The binder covered a patch of YqiB, an uncharacterized protein from Escherichia coli O157:H7, where a helix bearing aromatic and charged side chains lies beside strands and a loop containing tyrosine and tryptophan.

Target sequence: MKRYTPDFPEMMRLCEMNFSQLRRLLPRNDAPGETVSYQVANAQYRLTIVESTRYTTLVTIEQTAPAISYWSLPSMTVRLYHDAMVAEVCSSQQIFRFKARYDYPNKKLHQRDEKHQINQFLADWLRYCLAHGAMAIPVY

Starting minibinder, 93 residues: SLSLPEKFIKIAEESYKKAKNDKEREKVFKEFEKLANKFIKELKKELKEAKKGDKKDKKTKKLIKRLEDDIRALKVVRGQLILFMFQARARAQ

None of these binders was made or tested, so every structure and binding effect is a prediction.

At the start, the binder's third helix ran along the target helix from His110 to His132, while its first helix met the target loop around Trp71. Each round applied substitutions to the baseline, meaning the best design so far.

Round 1 introduced Arg72Asp + Ala90Lys in the third helix. Arg72 had rested against target Tyr128 and Ala131, while Ala90 had no steady partner. Owing to this pair, the predicted complex strengthened, and the variant became the baseline. Asp72 formed a salt bridge with target Arg127, whereas Lys90 only grazed target Ile95. Replacing a positive charge with a negative one beside an arginine plausibly helped, although neither substitution was tried alone.

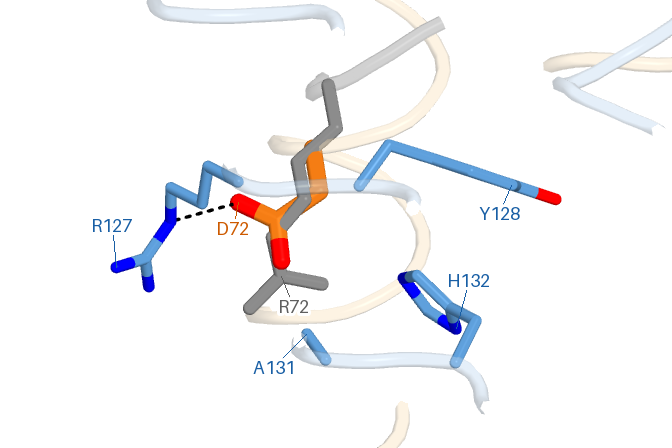
Arg72Asp, with the old side chain in gray, the new one in orange, and target Arg127, Tyr128, Ala131 and His132 in blue. Throughout, dashed lines are the polar contacts of just the one model drawn; the text goes by what most predictions agree on, which may be fewer bonds.

Round 2 tried Phe86Gln, replacing a third-helix ring that lay against target Glu114 and Gln117. Predicted binding basically went nowhere, and the baseline stayed. Gln86 still touched target Glu114 and hydrogen-bonded to Gln117, so on this polar patch a hydrogen bond may have compensated for the lost ring.

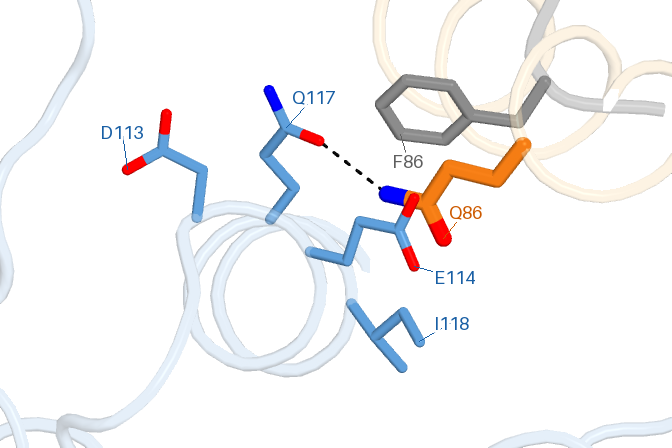
Phe86Gln beside target Asp113, Glu114, Gln117 and Ile118.

Round 3 made Asp72Ile + Lys90Met, replacing the partner of target Arg127 and the lysine near target Ile95. In the model, this variant looked like a far worse binder than the baseline. The binder shifted, with Ile72 against target Asp124, Arg127 and Tyr128, and Met90 against target Arg97 and Phe98. Trading a salt bridge for a hydrocarbon among charged neighbors was a likely cost, though Met90 may have contributed.

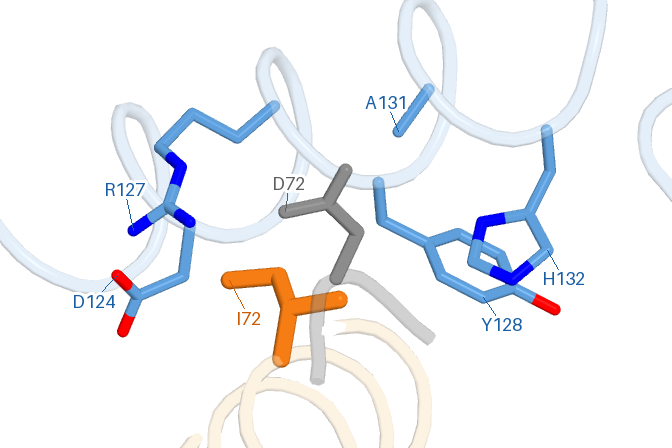
Asp72Ile among target Asp124, Arg127, Tyr128 and His132.

Round 4 brought Glu13Phe + Lys90Tyr. Glu13, in the first helix, had leaned on target Trp71 and hydrogen-bonded to it, while Lys90 had brushed target Ile95. With these substitutions, the modelled complex probably weakened, and neither was kept. Phe13 met target Ser69 and Trp71. Tyr90 nestled against target Ile95, Phe98 and Tyr102, hydrogen-bonding to Tyr102 and Glu114. These added contacts may not have made up for losing the polar side chain of Glu13.

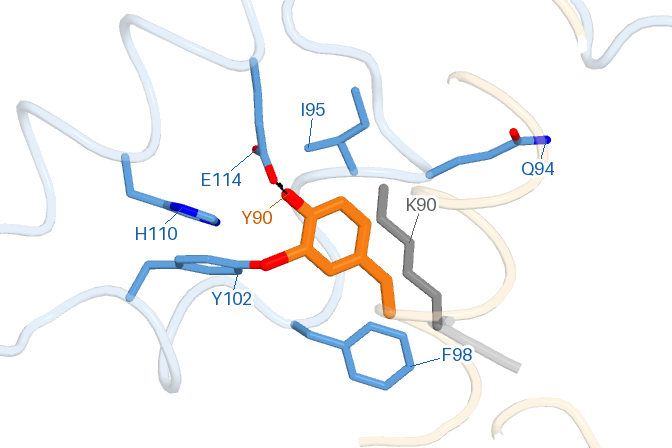
Lys90Tyr with target Ile95, Phe98, Tyr102 and Glu114.

Round 5 tried Glu13Leu + Lys90Val, again altering the contacts with target Trp71 and Ile95. The pair pushed predicted binding sharply downward. In a shifted pose, Leu13 lay on target Tyr70 and Trp71, and Val90 reached target Asn106, Lys108 and Leu109. Like phenylalanine, leucine cannot supply a side-chain hydrogen bond, a possible cause that could not be separated from the effect of Val90.

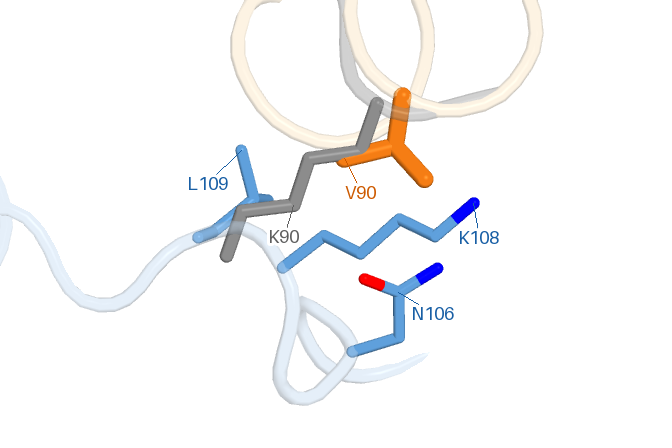
Lys90Val near target Asn106, Lys108 and Leu109, with the old binder laid onto the new pose.

Round 6 made Gly79Val in the middle of the third helix, where glycine had skimmed target Phe121. The variant looked like a far worse binder in the prediction. It could not be placed reliably on the target, so its contacts offered no explanation. Perhaps the helices approached too closely here to admit a branched side chain.

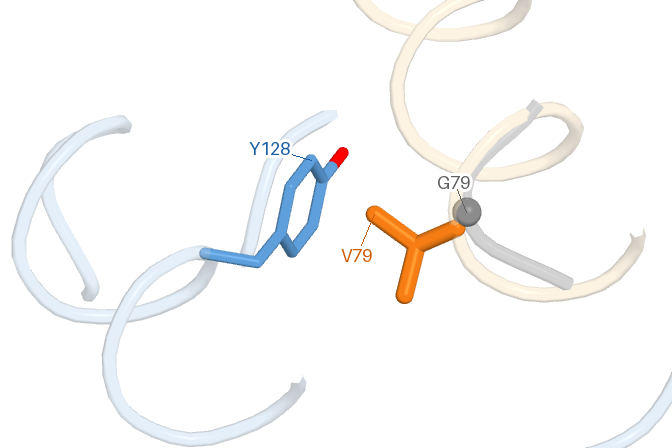
Gly79Val and target Tyr128, with the old binder laid onto the new pose.

Round 7 tried Ile82Ser about a helical turn further along, where isoleucine had pressed against target Gln117. Owing to this substitution, the computed complex weakened. Ser82 scarcely reached that glutamine, suggesting that the larger nonpolar side chain had provided useful packing even against a polar partner.

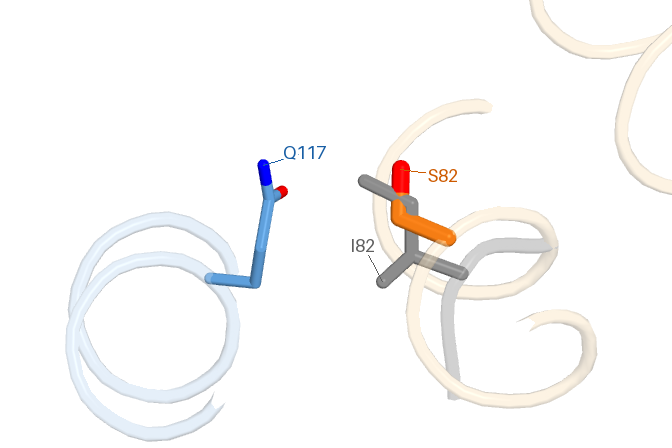
Ile82Ser beside target Gln117.

Round 8 made Glu13Val alone, at the contact with target Trp71. Basically, this pushed predicted binding downward. Val13 still touched the tryptophan but lacked the hydrogen bond, the binder shifted, and its distant Asp72 lost the salt bridge to target Arg127. Together with the phenylalanine and leucine variants, this suggested that a polar residue at position 13 helped seat the whole binder.

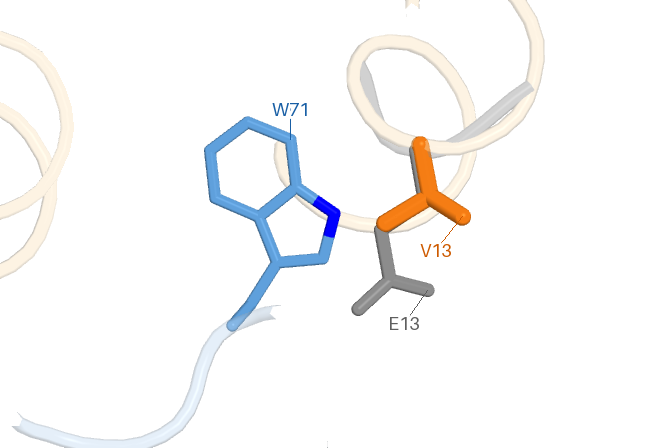
Glu13Val and target Trp71, with the old binder laid onto the new pose.

Round 9 returned to the glycine near target Phe121 with Gly79Phe. The modelled variant looked far worse than the baseline, and again no dependable binding arrangement emerged. Since both valine and phenylalanine fared badly, lack of room was the simplest inference.

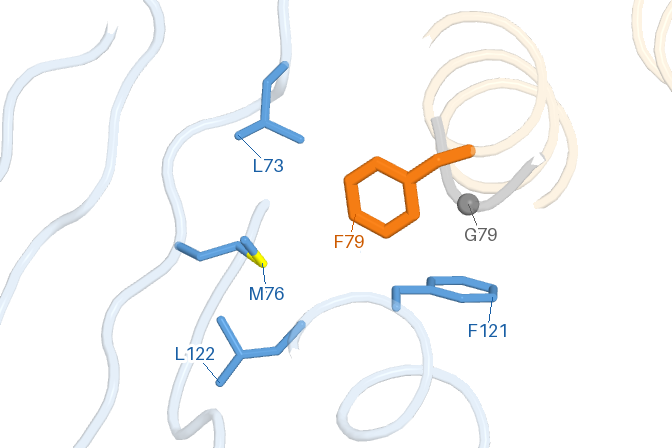
Gly79Phe with target Leu73, Met76, Phe121 and Leu122.

Round 10 reversed a third-helix charge with Asp69Lys, where aspartate had touched target His132. Owing to this substitution, the predicted complex strengthened, and Lys69 joined the baseline. It kept the histidine contact and also reached target Tyr128, while binder Glu13 gained a hydrogen bond to target Ser69. Lysine's long hydrocarbon stem probably suited the aromatic surface, though its charge may also have mattered.

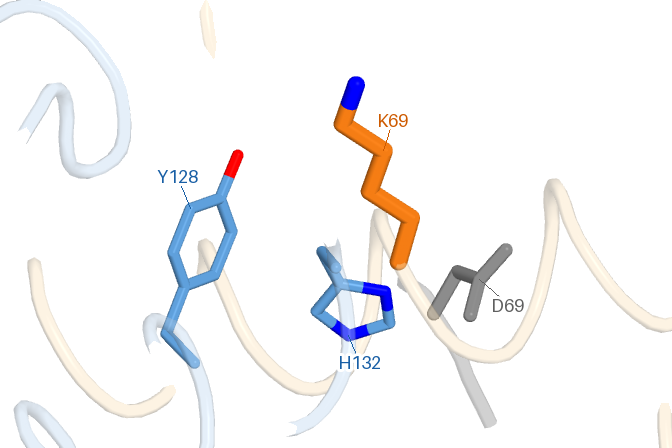
Asp69Lys beside target Tyr128 and His132.

Round 11 made Leu83Phe, enlarging a third-helix residue seated among target Leu73, Gln117, Ile118 and Phe121. This pushed expected binding downward, so leucine stayed. Phe83 retained target Leu73 and Ile118 but exchanged Gln117 and Phe121 for Ser92 and Ile95. The rigid ring apparently fitted the target helix less well, despite also being hydrophobic.

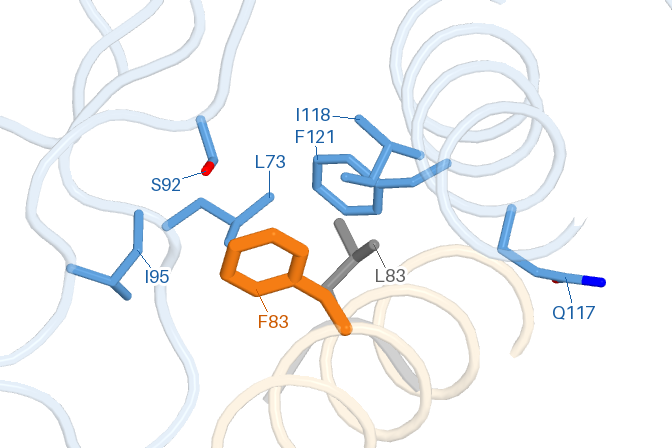
Leu83Phe among target Leu73, Ser92, Ile95, Gln117, Ile118 and Phe121.

Round 12 combined Ala73Val + Phe84Ile in the third helix. Ala73 had sat against target Ala41 and Tyr128, and Phe84 against target Trp71, Ser72 and Leu73. The variant was predicted to be a worse binder than the baseline. Val73 kept the same partners, Ile84 lost target Ser72, and binder Lys69 lost target Tyr128. Crowding at position 73 or reduced loop coverage could have been responsible, and both new residues are beta-branched, which tends to suit helices less well.

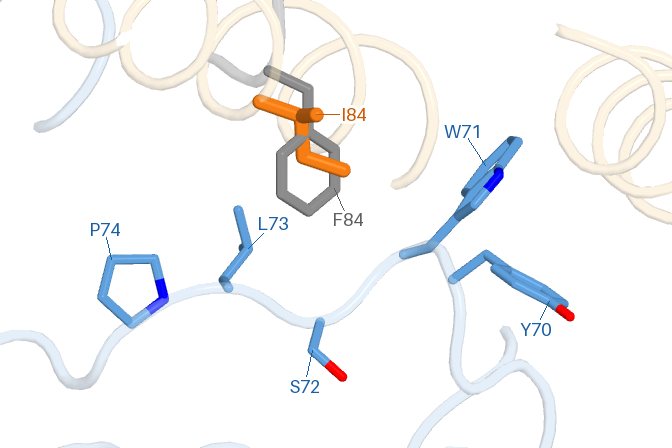
Phe84Ile against the target loop from Tyr70 to Pro74.

Round 13 introduced Val28Met + Val77Leu. Val28, in the second helix, had no steady target contact, while Val77, in the third, just reached target Ala41 and Trp71. With this pair, the modelled complex strengthened slightly, and both entered the baseline. Leu77 settled against target Ala41, while Met28 found no lasting partner. Binder Ile9 and Glu13 gained contact with target Ile68, although binder Gln80 lost a hydrogen bond to target Tyr45. Leucine's longer reach may have helped, but an indirect effect of Met28 remained possible.

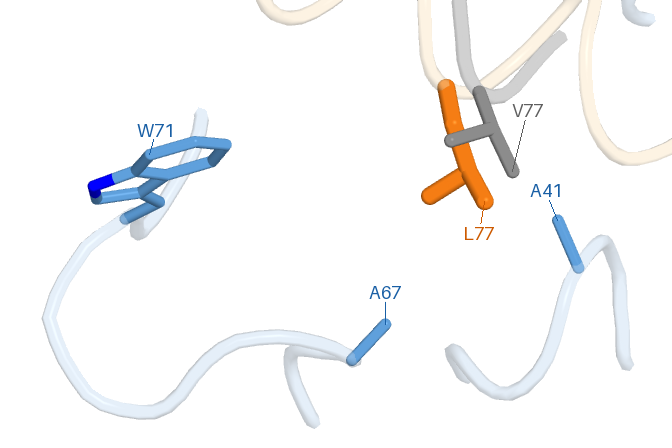
Val77Leu with target Ala41, Ala67 and Trp71.

Round 14 tried Leu4Lys + Lys90Ala. Leu4, in the first helix, had no regular target partner, while Lys90 by now formed a salt bridge with target Glu114. Basically, the pair moved predicted binding nowhere, and it was not kept. Lys4 stayed unengaged, and Ala90 touched target Phe98. The salt bridge therefore seemed dispensable, unless other changes offset its loss.

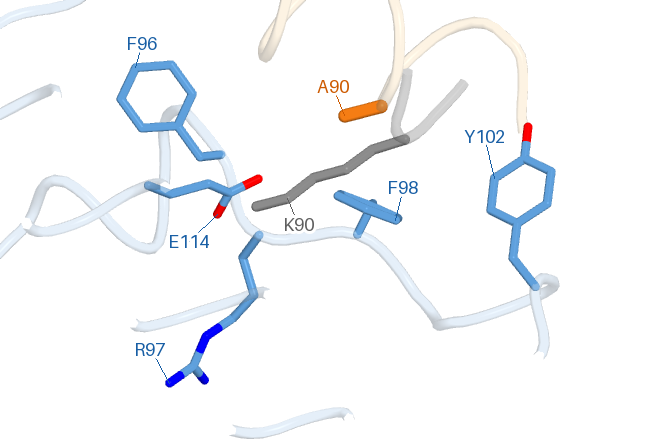
Lys90Ala near target Phe96, Phe98, Tyr102 and Glu114.

Round 15 made Leu81Ala, shortening a third-helix side chain that rested on target Trp71. The modelled variant looked neither better nor worse than the baseline, which stayed in place. Ala81 still touched the tryptophan, and binder Gln80 now packed against it too, so bulk at position 81 appeared unnecessary.

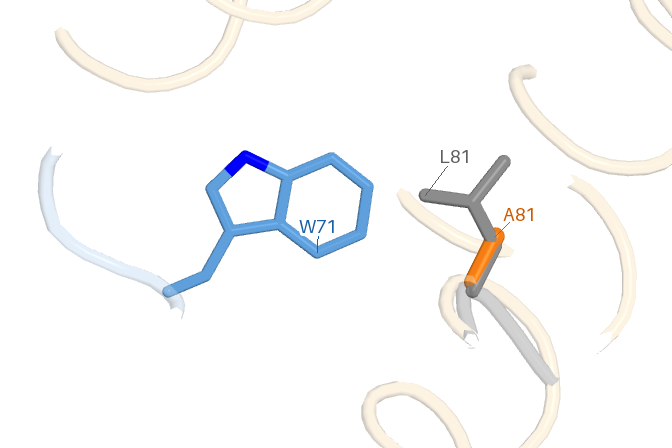
Leu81Ala beside target Trp71.

Round 16 paired Phe84Asn + Gln87Leu in the third helix. Phe84 had covered target Trp71, Ser72 and Leu73, while Gln87 had grazed target Pro74. The predicted complex stayed about as strong as before, and the baseline was retained. Asn84 kept only target Trp71, while Leu87 reached target Ile95 and Phe96. New hydrophobic packing may have balanced what was lost with the ring.

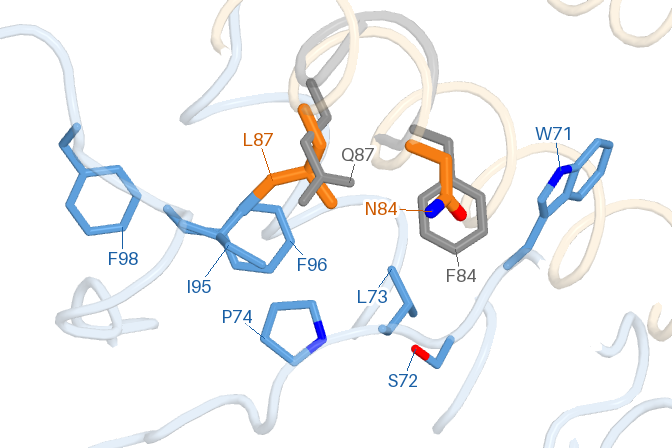
Phe84Asn + Gln87Leu with target Trp71, Ser72, Leu73, Pro74, Ile95 and Phe96.

The best design overall came from round 13 and carried Val28Met + Asp69Lys + Arg72Asp + Val77Leu + Ala90Lys. It was predicted to bind far better than the start, with a confidently modelled interface.

Its sequence: SLSLPEKFIKIAEESYKKAKNDKEREKMFKEFEKLANKFIKELKKELKEAKKGDKKDKKTKKLIKRLEKDIDALKVLRGQLILFMFQARKRAQ

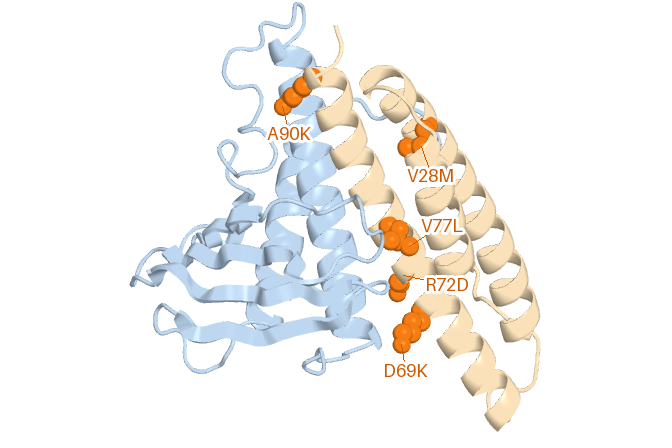
The final complex, with the target pale blue, the binder pale orange, and side chains that differ from the start as orange spheres.

The predictions favored a binder helix fitted closely along the target helix. At one end, they preferred a long side chain such as Lys69 against target Tyr128 and His132, and probably an acidic residue at binder position 72 facing target Arg127. Through the middle, they favored Gly79 near target Phe121, Ile82 on target Gln117, and Leu83 against target Ile118 and Phe121. Binder Ala73 and Leu77 beside target Ala41 had support only from paired substitutions. At the target loop around Trp71, they favored hydrophobic cover accompanied by a hydrogen-bonding Glu13 on the binder.

Binder positions 81 and 86 tolerated alanine and glutamine respectively, while Phe84 and Lys90 were replaceable in certain combinations. The predictions disfavored bulk at position 79, a small polar residue at 82, an aromatic ring at 83, and hydrophobic replacements at 13 and possibly 72.